Minibinder mutants against dynein light chain roadblock

A phenylalanine on one helix of dynein light chain roadblock, the target, sits amid nonpolar side chains from the first helix and the strand of an 81-residue minibinder. That strand pairs with a target strand, and the binder's second helix lies across the target's sheet. All structures and binding outcomes here are computed predictions, not measurements.

Target sequence: MAEVEETLKRIQSQKGVQGIIVVNSEGIPIKSTMDNTTTIQYAGLMHSFIMKARSTVRDIDPQNDLTFLRIRSKKNEIMVAPDKDYFLIVIQNPTE

Starting binder: KKRYQPKPRRKLTEAERAEVAARNARLSRIMKAEFKDPFEKLFGVSVDDLEMEFFYSEDEFDEEYARQHDLFYLIIVELKQ

Predicted structure:
């Protein structure tokens, strides 16, 4: 818990980070720096997105796994990093 | 007690790189098609304006790419414990 909080602090301090959402393996947000409505929208959609992506990767090659993804647009950028028990979702500005 | 340090597994052959790149392009196309409506609502832009990158467990970790993208490097190093 303490090391997770320190990691989140370091990420939050980076330029352009809008927010961070941590979701459990079921897609339920357990920590968020964003408002509740935004948190629910991102958490549910990103969880569905990465679960489908992981399934597709494993269907193609069962020895492979999805370890990280990023989605970039002109308005923002989202990075999703799955870990065993959690997903980390980082939303940031697309500048730089 | 030591922090996880990403290290390259091995250099992929040219054929392996091409297969990974093709797999990435196909996955991006599939995901854009399946998530078109909710993504356009969430991002406020066309899915054609979205760039998606997927990283796999067997990909050689590119330290130079990671260093050029400081936040990406930080996430990989800090979360992979």
């Amino acid at each position: 818990m303490a090391e997770v909080e320190e990691t989140l602090k370091r990420i939050q301090s980076q330029k352009g980070v809008q927010g961070i959402i941590v979701v459990n393996s079921e897609g339920i947000p357990i920590k968020s720096t964003m408002d509740n409505t935004t948190t629910i929208q991102y958490a549910g959609l990103m969880h569905s997105f990465i679960m489908k992506a992981r399934s597709t990767v494993r269907d193609i090659d069962p020895q492979n796994d999805l370890t990280f993804l990023r989605i970039r647009s002109k308005k923002n950028e989202i990075m999703v990093a799955p870990d065993k028990d959690y997903f980390l979702i980082v939303i940031q500005n697309p500048t730089e | 007690k030591k922090r996880y340090q990403p290290k390259p597994r091995r250099k992929l052959t040219e054929a392996e790189r091409a297969e990974v790149a093709a797999r990435n392009a196909r996955l991006s196309r599939i995901m854009k098609a399946e998530f078109k409506d909710p993504f356009e609502k969430l991002f406020g832009v066309s899915v054609d304006d979205l760039e998606m990158e997927f990283f796999y467990s067997e990909d050689e970790f590119d330290e130079e790419y990671a260093r050029q993208h400081d936040l990406f490097y930080l996430i990989i190093v800090e979360l992979k414990q």

1. Mutant p.Phe54Met replaces a ring on the binder's strand that rests against target Phe49, Leu66 and Leu69. It scores below the starting design and is dropped. Methionine only grazes Phe49, the binder shifts, and binder Ser57 loses its hydrogen bonds to target Asn64. A flexible chain probably fills this hollow less well than a broad ring.

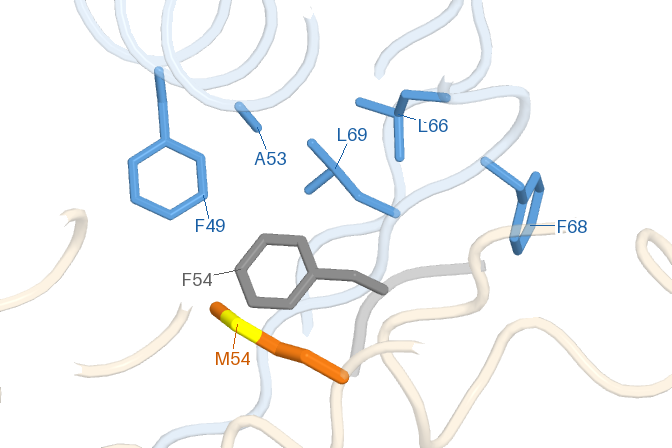
Change p.Phe54Met, with the old side chain gray, the new one orange and target residues, including Phe49, Leu66 and Leu69, blue. Here and below, any dashes link polar atoms that lie close in one sampled model; only those that persist from model to model count as bonds in the text.

2. In the binder's second helix, p.Ile75Ala shortens a side chain that touches target Met79. Predicted affinity is higher, making this the best design so far. The binder repositions, with Ala75 against target Thr7 and new contacts from its first helix to target Thr56 and Val57. A smaller side chain may let the binder settle more comfortably.

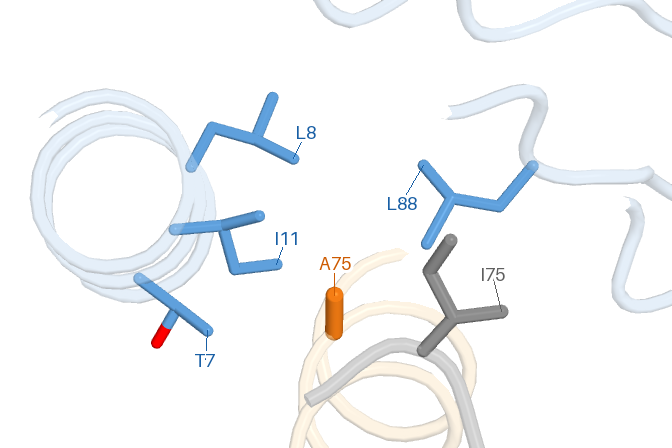
Change p.Ile75Ala near target Thr7, Leu8 and Ile11, with the old binder laid onto the new pose.

3. Binder Tyr65, in the second helix, hydrogen-bonds to target Arg70 and Glu77 and touches Met79. Mutant p.Tyr65Glu scores above the best design so far and is carried forward. Glutamate forms a salt bridge with Arg70, suggesting that a complementary charge is worth more here than the ring's packing.

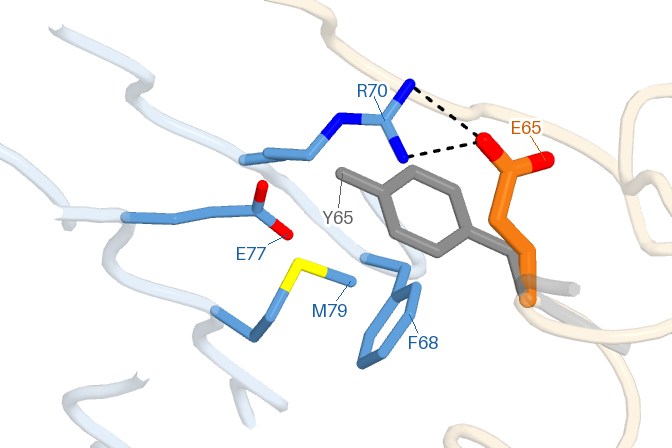
Change p.Tyr65Glu beside target Arg70, Glu77 and Met79.

4. Change p.Phe72Met alters a second-helix residue now nestled among target Ile11, Phe68, Met79, Ala81, Leu88 and Val90. Predicted affinity is about the same, so phenylalanine stays. Methionine loses Ile11, adds target Val80 and keeps the rest, apparently reaching far enough to stand in for the ring.

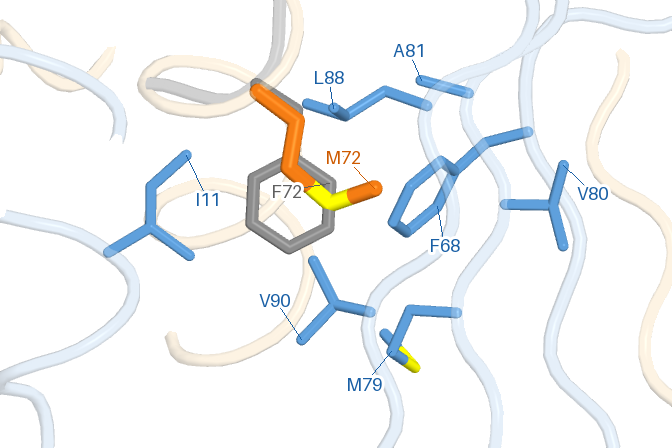
Change p.Phe72Met among target Phe68, Met79, Val80 and Leu88.

5. Mutant p.Phe72Leu puts leucine in place of the same ring on that nonpolar patch. It scores below the best design so far. Leucine retains target Phe68, Met79 and Val90 but misses Ile11, Ala81 and Leu88, and binder Glu65 loses its salt bridge. The short, branched chain probably cannot span the patch as phenylalanine and methionine do.

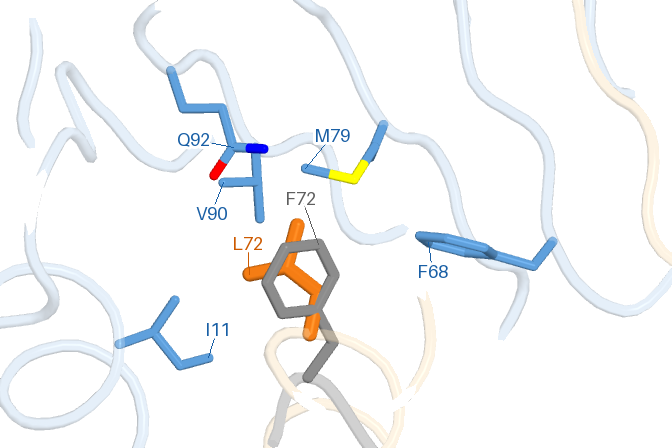
Change p.Phe72Leu near target Phe68, Met79 and Val90, with the old binder laid onto the new pose.

6. This mutant combines p.Phe39Tyr in the first helix with p.Phe72Leu, p.Glu78Asn and p.Lys80Tyr in the second. Beforehand, Phe39 touches target Leu45, Phe49 and Ile71; Phe72 covers the sheet patch; Glu78 meets target Glu3, Val4 and Thr7; and Lys80 pairs with target Asp83 and Asp85. Predicted affinity is lower, and none of the changes is kept. Tyr39 loses target Phe49, Leu72 covers less of the patch, Asn78 still hydrogen-bonds to Thr7, and Tyr80 gives up the salt bridges. Leu72 is unfavorable alone and likely contributes, but the other effects cannot be separated.

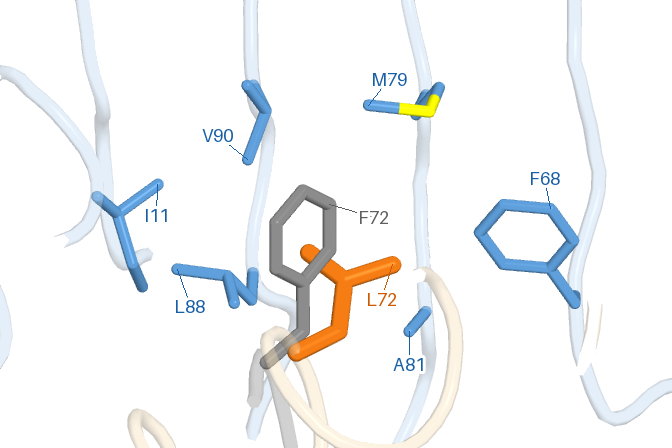
Change p.Phe72Leu in the combined mutant, near target Phe68, Leu88 and Val90.

7. On the binder's strand, p.Phe55Val replaces a residue that pairs through its backbone with target Thr67 and Phe68 and leans on Phe68 and Leu69. The mutant scores below the best design so far. Valine preserves the pairing and the Phe68 contact but not that with Leu69, and binder Leu71 and Phe72 lose target Ile11. Although valine generally suits strands, the larger ring may help seat the neighboring helix.

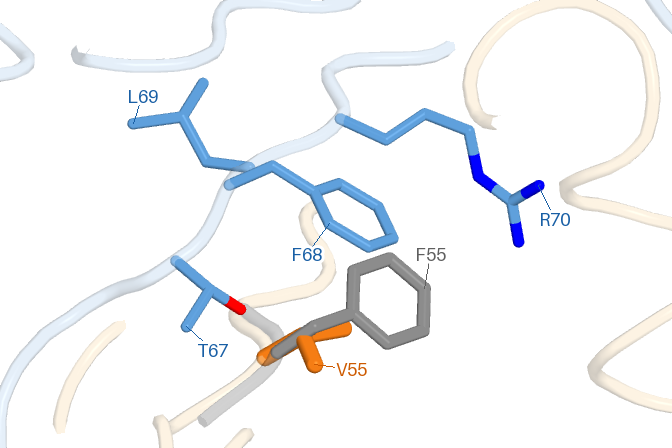
Change p.Phe55Val alongside target Thr67, Phe68 and Leu69.

8. Binder Leu71 rests against target Ile11 from the second helix. With p.Leu71Pro, predicted affinity is lower. Proline meets target Gln14 and Val17 instead, the pose moves, and the salt bridge from binder Glu65 to target Arg70 disappears. Lacking a backbone amide hydrogen, proline probably distorts the helix.

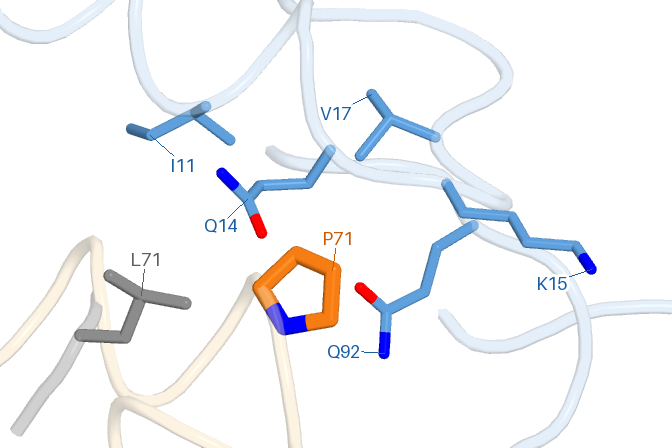
Change p.Leu71Pro near target Ile11, Gln14 and Val17, with the old binder laid onto the new pose.

9. Change p.Glu53Trp replaces a strand residue that makes both a backbone hydrogen bond and a salt bridge with target Arg70. This mutant scores above the best design so far and takes its place. Tryptophan keeps the backbone bond and lies against target Arg70 and Arg72. Aromatic rings associate well with arginine side chains, which plausibly outweighs the lost charge pair.

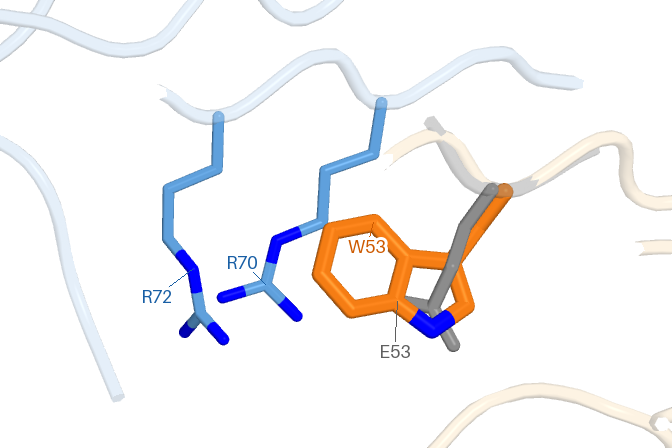
Change p.Glu53Trp beside target Arg70 and Arg72.

10. At the binder's C-terminus, p.Gln81Arg replaces a glutamine that just brushes target Glu3. Predicted affinity is lower, and glutamine stays. Arginine does form a salt bridge with Glu3, while distant contacts lapse, including binder Leu27 with target Thr56. The local contacts do not explain the result.

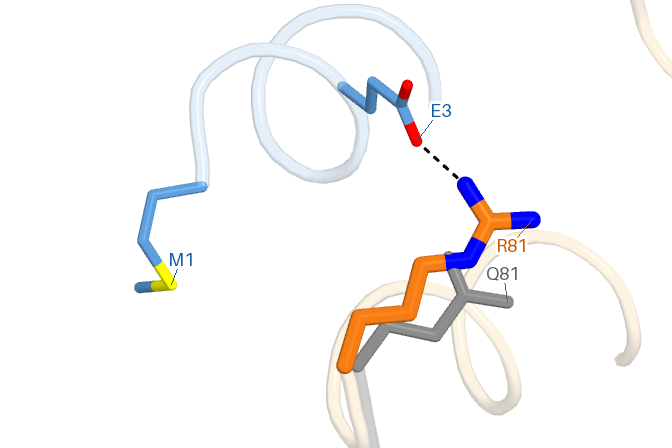
Change p.Gln81Arg near target Met1 and Glu3.

11. Mutant p.Phe35Glu alters a first-helix residue bordered by target Leu45, Ser48, Phe49 and Lys52. It scores far below the best design so far. The binder can no longer be placed reliably, so no new contacts can be read. Losing the ring and bringing a charge onto a largely nonpolar surface is the likely cost.

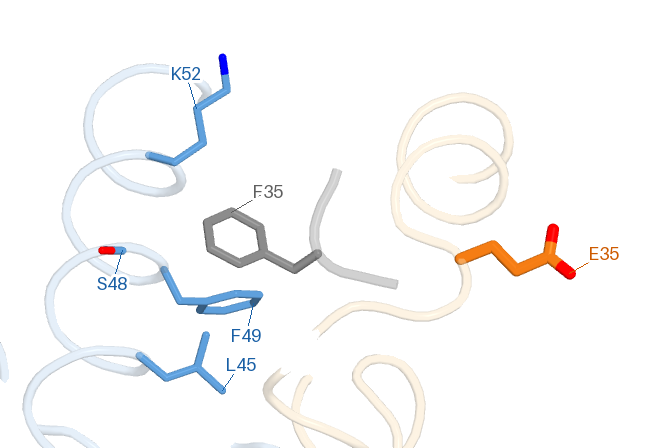
Change p.Phe35Glu near target Leu45, Phe49 and Lys52, with the mutant laid onto the earlier design's pose.

12. In the loop after the binder's strand, p.Tyr56Val replaces a residue that touches target Val57 and Asn64 and hydrogen-bonds to Asp61 and Thr67. The mutant scores about level with the best design so far and is not kept. Valine retains Val57 and Asn64 and adds target Asp65, without either hydrogen bond. Those bonds seem to contribute little.

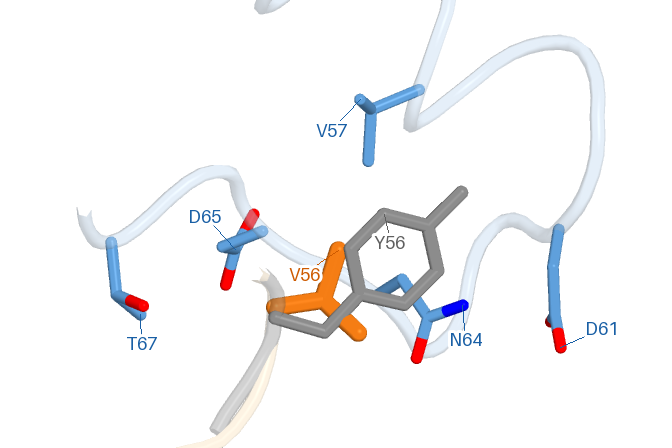
Change p.Tyr56Val among target Val57, Asp61, Asn64 and Asp65.

13. Change p.Tyr56Leu swaps the same tyrosine, beside target Val57, Asp61 and Asn64, for leucine. Predicted affinity is essentially unchanged, and tyrosine remains. Leucine touches target Val57, Asn64 and Leu66. All three side chains reach Val57 and Asn64, which may be all this position needs.

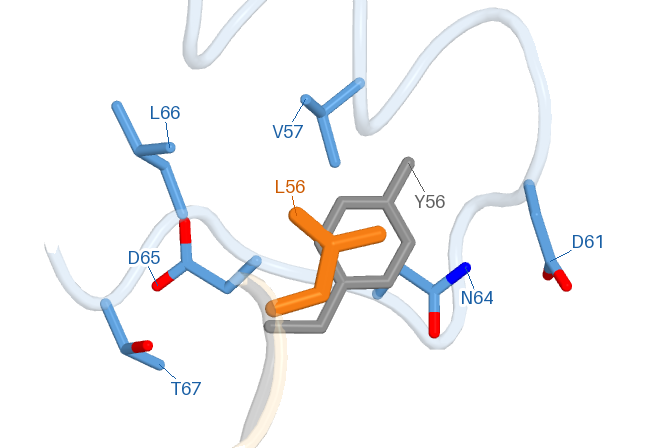
Change p.Tyr56Leu among target Val57, Asp61, Asn64 and Leu66.

14. Changes p.Lys1Ser, p.Phe39Leu, p.Phe72Met and p.Tyr73Met arrive together. Binder Lys1 has no lasting target contact; Phe39 touches target Leu45, Phe49 and Ile71; Phe72 covers the sheet patch; and its neighbor Tyr73 meets target Ala81 and hydrogen-bonds to the backbone of Thr67 and Pro82. Predicted affinity is higher, and all four are carried forward. Ser1 stays free, Leu39 keeps only Phe49, Met72 spreads over the patch, and Met73 skims Ala81. Elsewhere, binder Asp62 and Glu64 gain salt bridges to target Arg70, which may help. No single change can be credited, and Met72 alone is neutral in an earlier design.

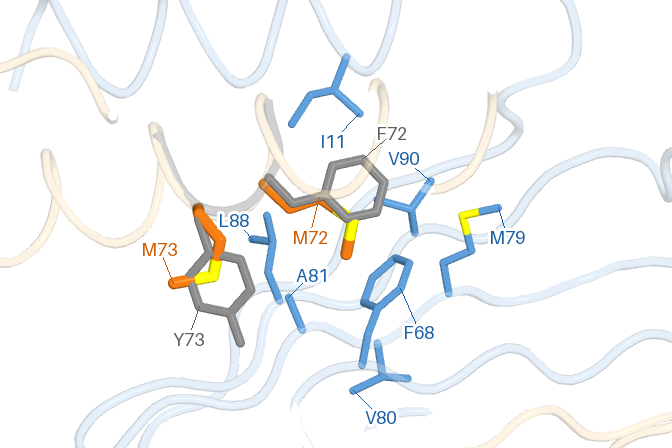
Changes p.Phe72Met and p.Tyr73Met near target Phe68, Met79, Ala81 and Leu88.

15. This mutant carries p.Arg3Lys, p.Met52Ile, p.Ala75Thr and p.Lys80Asn. Binder Arg3 makes no stable contact; Met52, on the strand, touches target Phe49 and Ile71; Ala75 meets target Thr7; and Lys80 pairs with target Asp83 and Asp85. The combination scores below the best design so far. Lys3 remains free and Ile52 keeps the same partners, while Thr75 meets target Leu8 and Leu88, and Asn80 trades the salt bridges for a hydrogen bond to Asp83. Lost charge at 80 or extra bulk at 75 could be responsible, but neither is isolated.

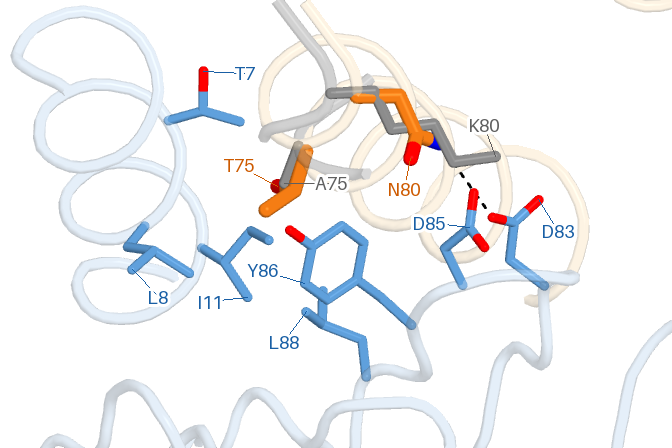
Changes p.Ala75Thr and p.Lys80Asn near target Thr7, Leu8, Asp83 and Asp85.

16. In the binder's first helix, p.Ile30Ala trims a side chain lying against target Thr56. Predicted affinity holds about steady, and isoleucine is retained. Alanine makes no consistent contact with the target, suggesting that this bit of packing is dispensable.

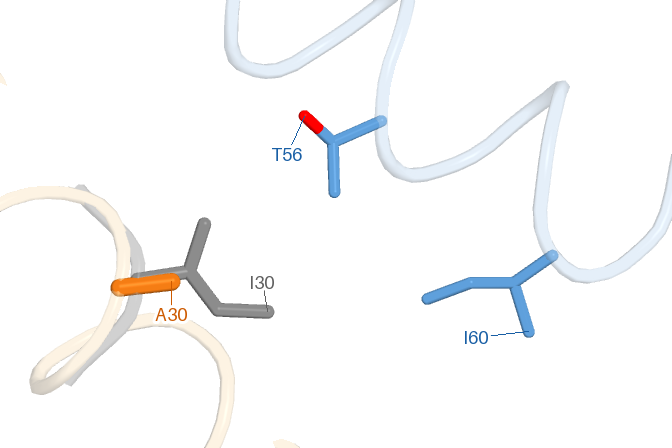
Change p.Ile30Ala near target Thr56 and Ile60.

The best design overall is mutant 14, which carries p.Lys1Ser, p.Phe39Leu, p.Glu53Trp, p.Tyr65Glu, p.Phe72Met, p.Tyr73Met and p.Ile75Ala. It scores far above the start, and its interface is predicted with confidence.

Final binder: SKRYQPKPRRKLTEAERAEVAARNARLSRIMKAEFKDPLEKLFGVSVDDLEMWFFYSEDEFDEEEARQHDLMMLAIVELKQ

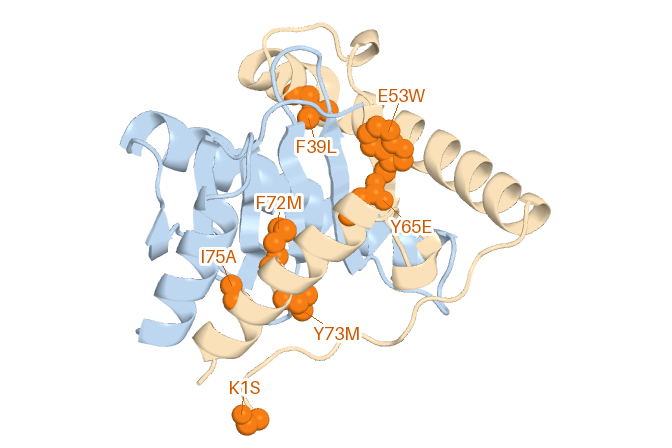
The final complex, with the target pale blue, the binder pale orange and side chains that differ from the start as orange spheres.

Against this target, the predictions favor phenylalanines at binder positions 35 and 54, both against target Phe49, and another at 55 on the strand that pairs with the target's backbone. Around target Arg70 and Arg72, they favor tryptophan at binder position 53, with glutamate at 65 supplying the opposite charge to Arg70. On the binder's second helix, they favor phenylalanine or methionine at 72 to span the nonpolar sheet, and a small residue such as alanine at 75. Lysine at 80 complements target Asp83 and Asp85, though its support comes only from combined changes. Binder positions 30 and 56 tolerate smaller nonpolar side chains.

The predictions disfavor glutamate at binder position 35 most strongly. They also argue against methionine at 54, valine at 55, proline at 71, leucine at 72 and arginine at 81, despite the salt bridge that arginine adds.